Client: The target is a tetratricopeptide repeat protein from Bacteroidales: MKERIRNLLSTERADEAIAELDAFRNAGGSMDDELFYLLGNAWRKKGNWQMAMNNYLEAVHLNPGSPAQQALDIANEILDFYNKDMYNQ

The starting minibinder has 71 residues: LEEQVRRFGERYNLDERERRLYMALLIRARDFALRTAEGPGEAERIFDDLAENIELLMGELAEEKARRAAQ

This is the structural model for those sequences.
């Protein structure tokens, strides 16, 4: 399943990856940190940064060593940078 | 990395501070990927994921900045 999700994301099929992960969860599947990371990546490709960051947070909660922690730190740093830049200080 | 920063900066008309941020984040992403991965394939995947995160978010916000400047 994880490798198939990675392939969907690499071929610009983020909608299918999200649908598959949602179906897995709805069927009672247990989401581990890697699945949350992949779901976050899928939402990132769709441009929904709020959903991406929410899923990255879940991944980090389950595994502090997840690459999702770096993804979160980087995203927050970019957001902070542009927030300060837009304030005309 | 420098060529990548130059191309991205030209595409989105990034100023010096934005280009410096982009470079710093790419270096951090590369170092994290190399430190974390158990092999070169995994390192490439981790870096590609993080690099794409950086490019998509910075590109979106740089375009928003340019759009607001034109208003």
């Amino acid at each position: 399943m994880k490798e198939r999700i990675r392939n969907l994301l690499s071929t610009e099929r983020a909608d299918e990856a999200i649908a598959e992960l949602d179906a897995f969860r709805n069927a009672g599947g247990s989401m581990d940190d890697e699945l949350f990371y992949l779901l976050g990546n899928a939402w990132r490709k769709k441009g929904n940064w709020q959903m991406a960051m929410n899923n990255y947070l879940e991944a980090v909660h389950l595994n502090p060593g997840s690459p999702a922690q770096q993804a979160l730190d980087i995203a927050n740093e970019i957001l902070d940078f542009y927030n300060k830049d837009m304030y005309n200080q | 990395l420098e060529e990548q920063v130059r191309r991205f900066g030209e595409r989105y008309n990034l100023d010096e501070r934005e280009r410096r941020l982009y470079m710093a984040l790419l270096i951090r992403a590369r170092d994290f990927a190399l430190r974390t991965a158990e092999g070169p394939g995994e390192a490439e995947r981790i870096f590609d994921d993080l690099a794409e995160n950086i490019e998509l978010l910075m590109g979106e916000l740089a375009e928003e900045k340019a759009r607001r400047a034109a208003q």

Where do they meet?

Consultant: Binder helices 2 and 3 cover a mostly helical site. The target offers a nonpolar stretch, including W49, P67, I74, I78, F81 and Y82, bordered by charged R44, K45, E77 and D85. All structures and binding outcomes here are predictions, with no measurements behind them.

Client: Take the start as our baseline. Does the R17N design bind less or more avidly?

Consultant: About equally, by prediction. Asparagine keeps the contact with target F81 but loses the salt bridge to D85, which seems dispensable. The baseline stays.

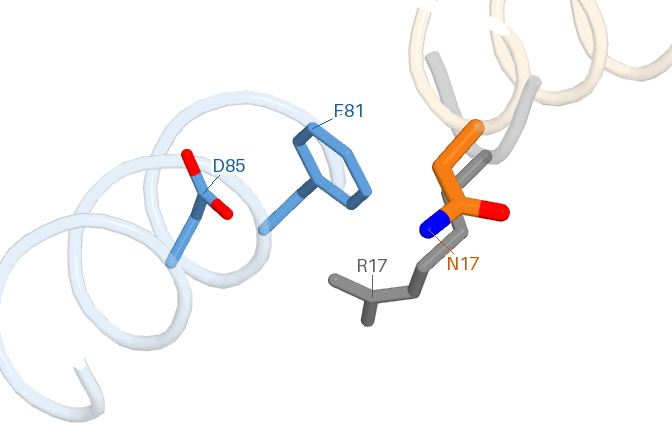
R17N beside target F81 and D85, with the old side chain gray, the new one orange and target residues blue. Here and below, any dashes link polar atoms that lie close in one sampled model; some don't hold up in repeat predictions, and the text doesn't count them.

Client: Weaker or stronger: the binder with L21F, F32R, L56F and L61V?

Consultant: Far weaker, as modelled. The original residues lie against target F81, P67 and Q70, R44 and W49, and L79 and Y82, respectively. No reliable pose emerges, so the loss cannot be traced to any one substitution.

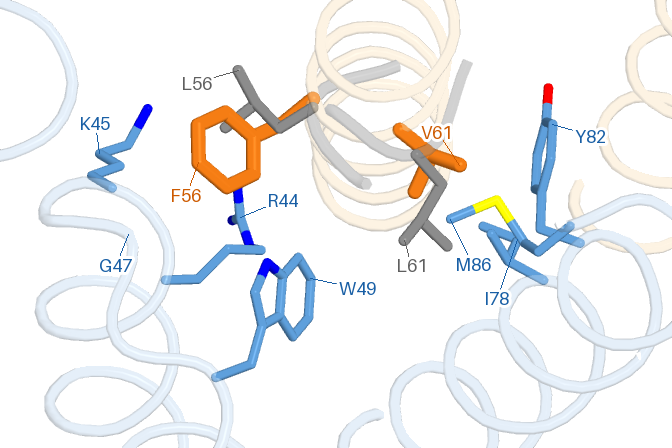
L56F and L61V near target R44, W49, I78 and Y82.

Client: Which way do E18T, E60F, A62M and K65N shift affinity?

Consultant: Downward, in the prediction. The binder gives up hydrogen bonds from E18 to target Y82 and from E60 to W49, plus K65's salt bridge to D85. F60 and N65 still touch the target, while M62 only grazes it. Simple packing may be a poor replacement for those polar links.

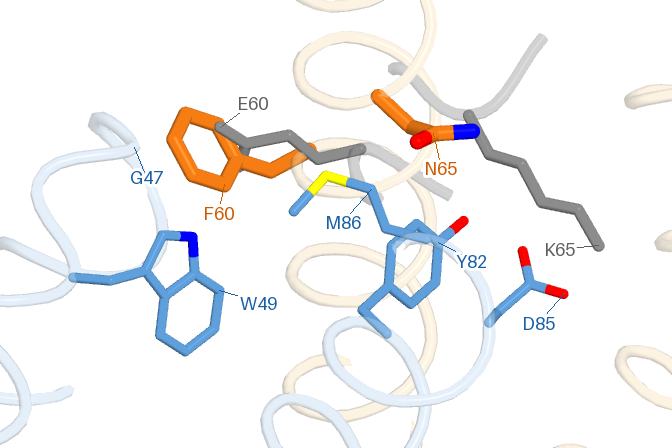
K65N and E60F near target W49, Y82 and D85.

Client: Might R28Q with L56D bind more poorly?

Consultant: No, it is expected to bind better, and it becomes the baseline. D56 gains a salt bridge to target R44 while still touching W49. Q28 loses the bridge to target E77. The new charge pair plausibly outweighs that loss, though neither substitution is tested alone.

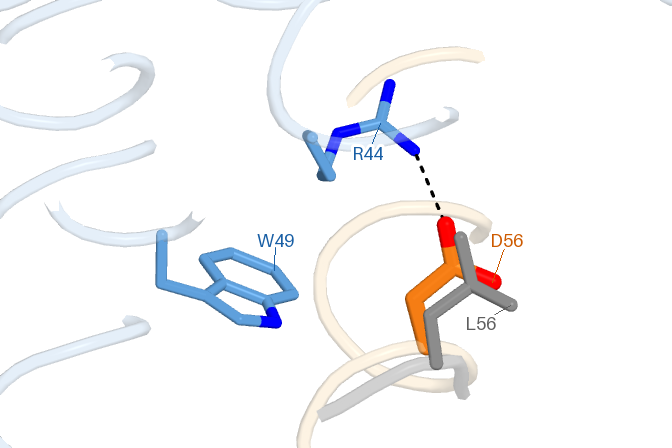
L56D beside target R44 and W49.

Client: Do F32K, E52Y, D56W and K65Y weaken or strengthen the association?

Consultant: They greatly weaken the predicted association, leaving no dependable pose. They remove the binder's ring against target P67 and its charges paired with R44, K45 and D85. Any of these losses could matter.

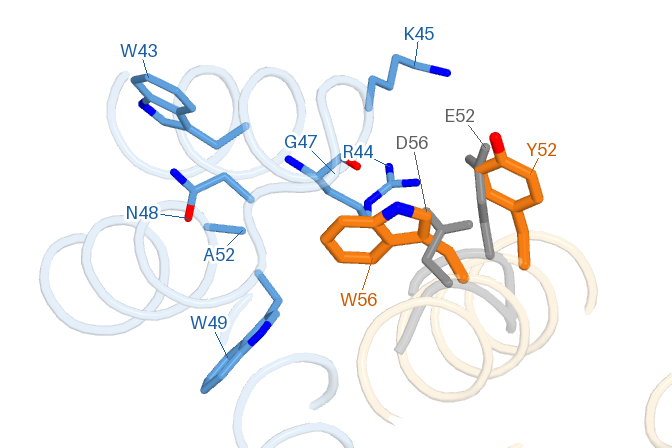
D56W and E52Y near target R44, K45 and W49.

Client: How would D56L with E60K change engagement?

Consultant: It weakens modelled engagement. L56 touches target R44 without a salt bridge, and K60 rests on W49 without a hydrogen bond. This patch seems to prefer acidic partners.

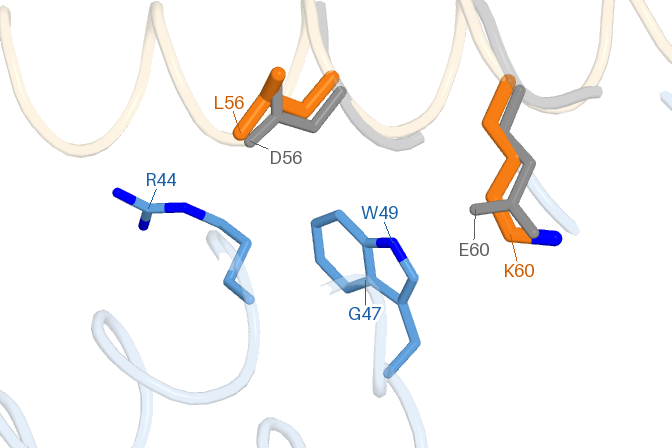
D56L and E60K beside target R44 and W49.

Client: Does E44A bind less or more avidly than the baseline?

Consultant: Far less avidly, by prediction, with no trustworthy pose. Binder E44 has no persistent target contact, so the contacts do not explain this.

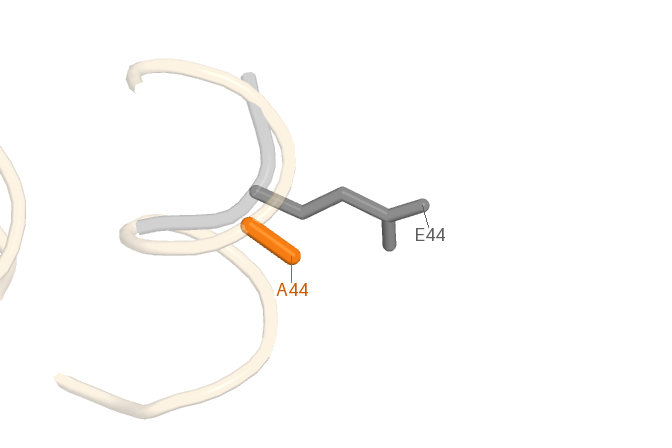
E44A laid onto the baseline's pose, with no target residue close enough to draw.

Client: Weaker or stronger with F32Y?

Consultant: Much weaker, as computed. Binder F32 lies against target P67 and Q70. Tyrosine adds only a hydroxyl, but without a reliable pose, the reason for its effect is unclear.

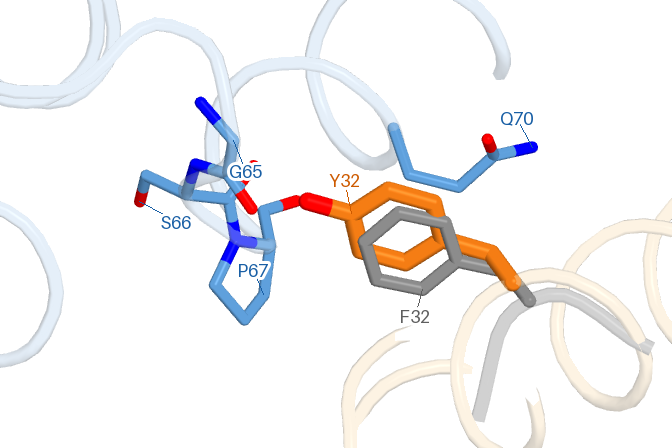
F32Y laid onto the baseline's pose near target G65, P67 and Q70.

Client: In which direction does E63K move affinity?

Consultant: Neither; predicted affinity is about unchanged. Neither side chain makes lasting contact with the target, which may be why reversing the charge is tolerated. The baseline keeps E63.

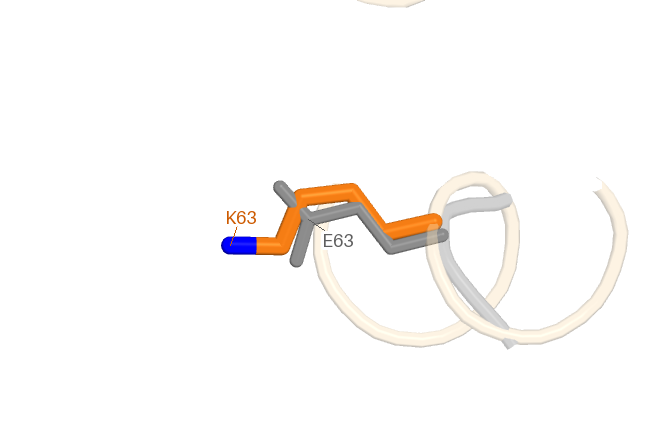
E63K, with no target residue close enough to draw.

Client: Might F32E with I54L bind more poorly?

Consultant: Yes, poorer binding is expected. E32 keeps target Q70 but loses P67, while L54 reaches I78 as well as I74. Losing the ring against proline may cost more than the leucine adds.

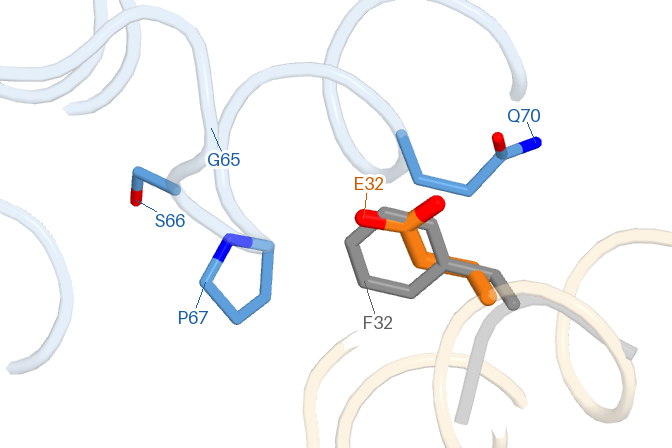
F32E near target P67 and Q70.

Client: Does N53L weaken or strengthen the association?

Consultant: It strengthens the predicted association. Asparagine touches target R44 and W49 and hydrogen-bonds to Y56. Leucine forgoes that bond but packs against all three and reaches A71 and A75, apparently filling a largely nonpolar pocket better. N53L joins R28Q and L56D in the baseline.

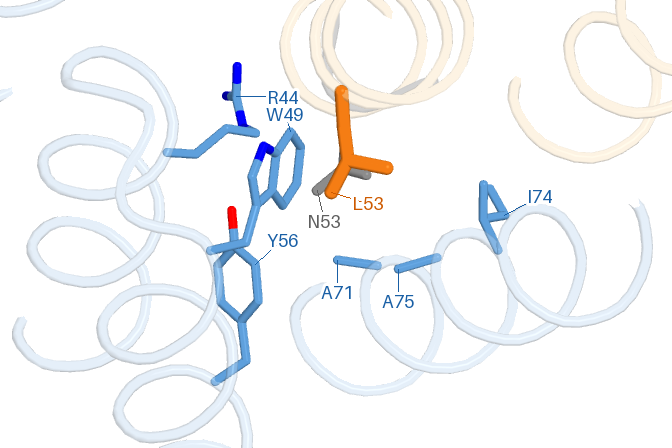
N53L among target R44, W49, Y56, A71 and A75.

Client: How would R17K change engagement?

Consultant: It leaves modelled engagement about the same, and the baseline stands. Like asparagine, lysine keeps target F81 without bridging to D85, again suggesting that this bridge adds little.

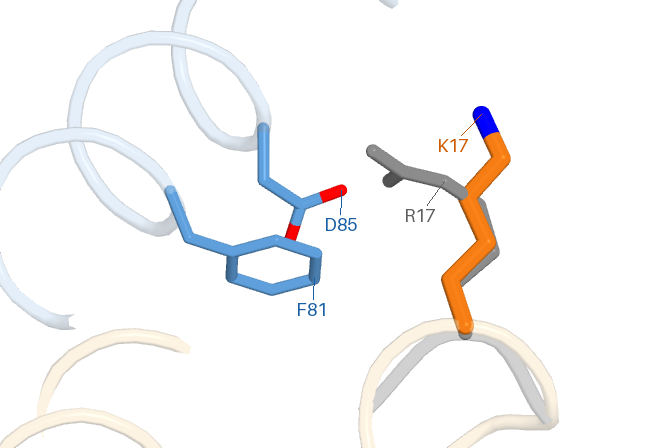
R17K beside target F81 and D85.

Client: Does the design with N13G, E16R, F32Y and L53N bind less or more avidly?

Consultant: Less avidly, by prediction. N53 loses leucine's reach to target A71 and A75, a likely cost. Binder positions 13 and 16 stay off the interface. Here Y32 keeps target P67 and Q70 and hydrogen-bonds to the G65 backbone, so tyrosine can fit in some settings.

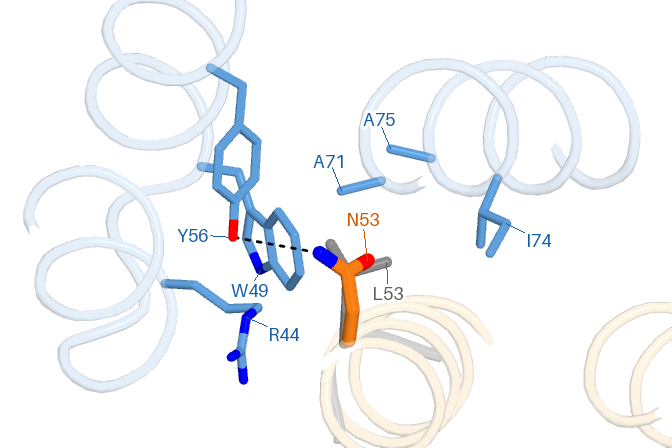
L53N among target W49, Y56, A71 and A75.

Client: Weaker or stronger: D56N with E64N?

Consultant: Weaker, as computed. N56 keeps aspartate's shape but offers target R44 a neutral hydrogen bond in place of a salt bridge. That suggests the charge matters, although N64 also loses a faint contact with target M86.

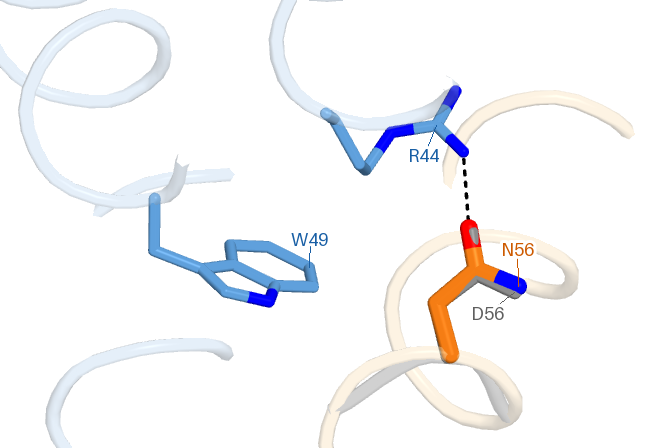
D56N beside target R44 and W49.

Client: Which way do R17Y, F32H, D56E and M58V shift affinity?

Consultant: Sharply downward, in the prediction. Y17 loses the bridge to target D85, and H32 loses P67. E56 still pairs with target R44, and V58 still touches I78 and Y82. Since the bridge from position 17 seems expendable, H32 is a reasonable suspect, but nothing isolates it.

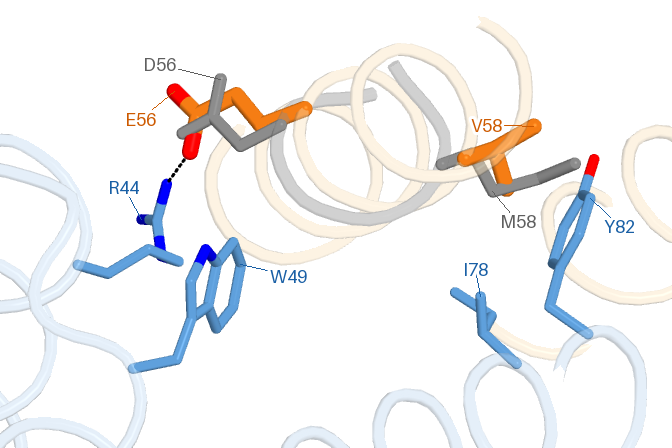
D56E and M58V near target R44, W49, I78 and Y82.

Client: Might L25Y bind more poorly?

Consultant: Yes, it is expected to. Tyrosine keeps target I74 and I78 and adds a hydrogen bond to E77, but binder L50 loses its contact with I74. The larger ring may disturb neighbouring packing.

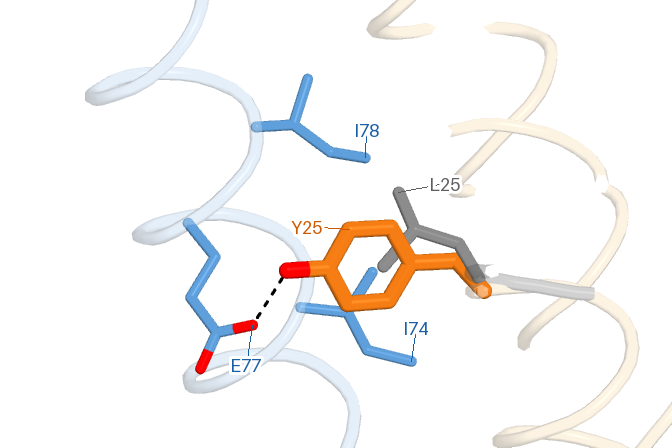
L25Y beside target I74, E77 and I78.

Client: Do A29M and K65N weaken or strengthen the association?

Consultant: They weaken it greatly, as modelled. M29 packs against target Q70 and I74, where alanine only brushes I74, and N65 trades the D85 salt bridge for contact with Y82. Binder L53 and L57 lose target A75 and L79, respectively. Either shifted packing or the missing bridge could contribute.

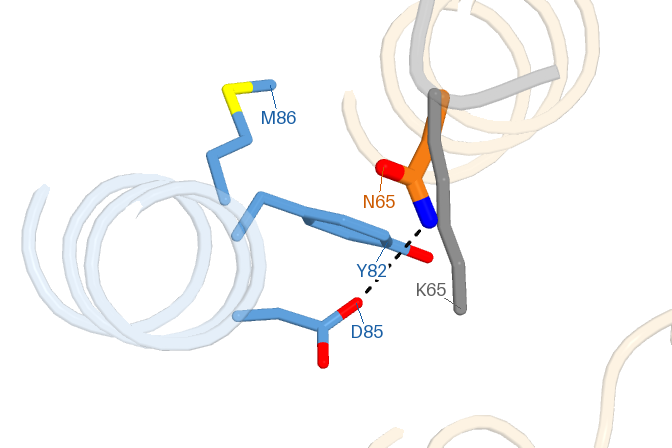
K65N near target Y82, D85 and M86.

Client: How would Y22H, A24R, Q28E and E63K change engagement?

Consultant: They strengthen predicted engagement, and all four enter the baseline. R24 forms a salt bridge to target E77, which alanine does not reach. That may outweigh placing negative E28 near the same glutamate. H22 and K63 make no lasting target contact, and E63K alone changes little in the earlier design. The bridge is a plausible but unisolated cause.

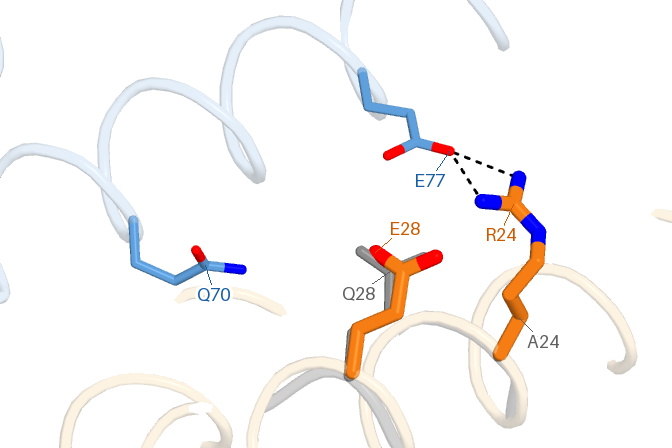
Q28E and A24R beside target Q70 and E77.

Client: Which design is best overall?

Consultant: That one, with Y22H, A24R, R28E, N53L, L56D and E63K relative to the start. It is predicted to bind far better than the starting design: LEEQVRRFGERYNLDERERRLHMRLLIEARDFALRTAEGPGEAERIFDDLAELIEDLMGELAKEKARRAAQ

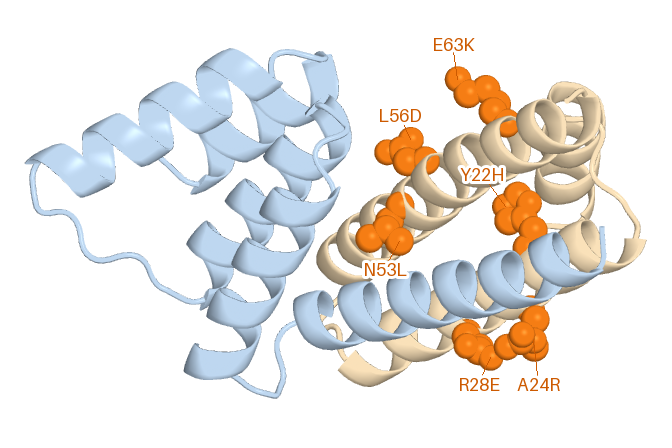
The final complex, with the target pale blue, the binder pale orange and side chains that differ from the start as orange spheres.

Client: What does this target want from a binder?

Consultant: The predictions favor a nonpolar centre edged with complementary charges. The clearest gain is leucine at binder position 53, against target W49, Y56, A71 and A75. Binder L25, L50, I54, L57, M58 and L61 cover the adjoining surface around target I74, I78 and L79, while F32 covers P67.

At the edges, they favor binder E52 and D56 facing target R44, E18 and E60 hydrogen-bonding to Y82 and W49, R24 facing E77, and K65 facing D85. Those preferences rest on combined substitutions, so they are less certain. Binder positions 17 and 63 tolerate the single substitutions tried.

The predictions argue against replacing binder F32, putting tyrosine at 25, restoring asparagine at 53 or removing the charge at 56. They also favor keeping binder E44, even though it has no steady contact with the target.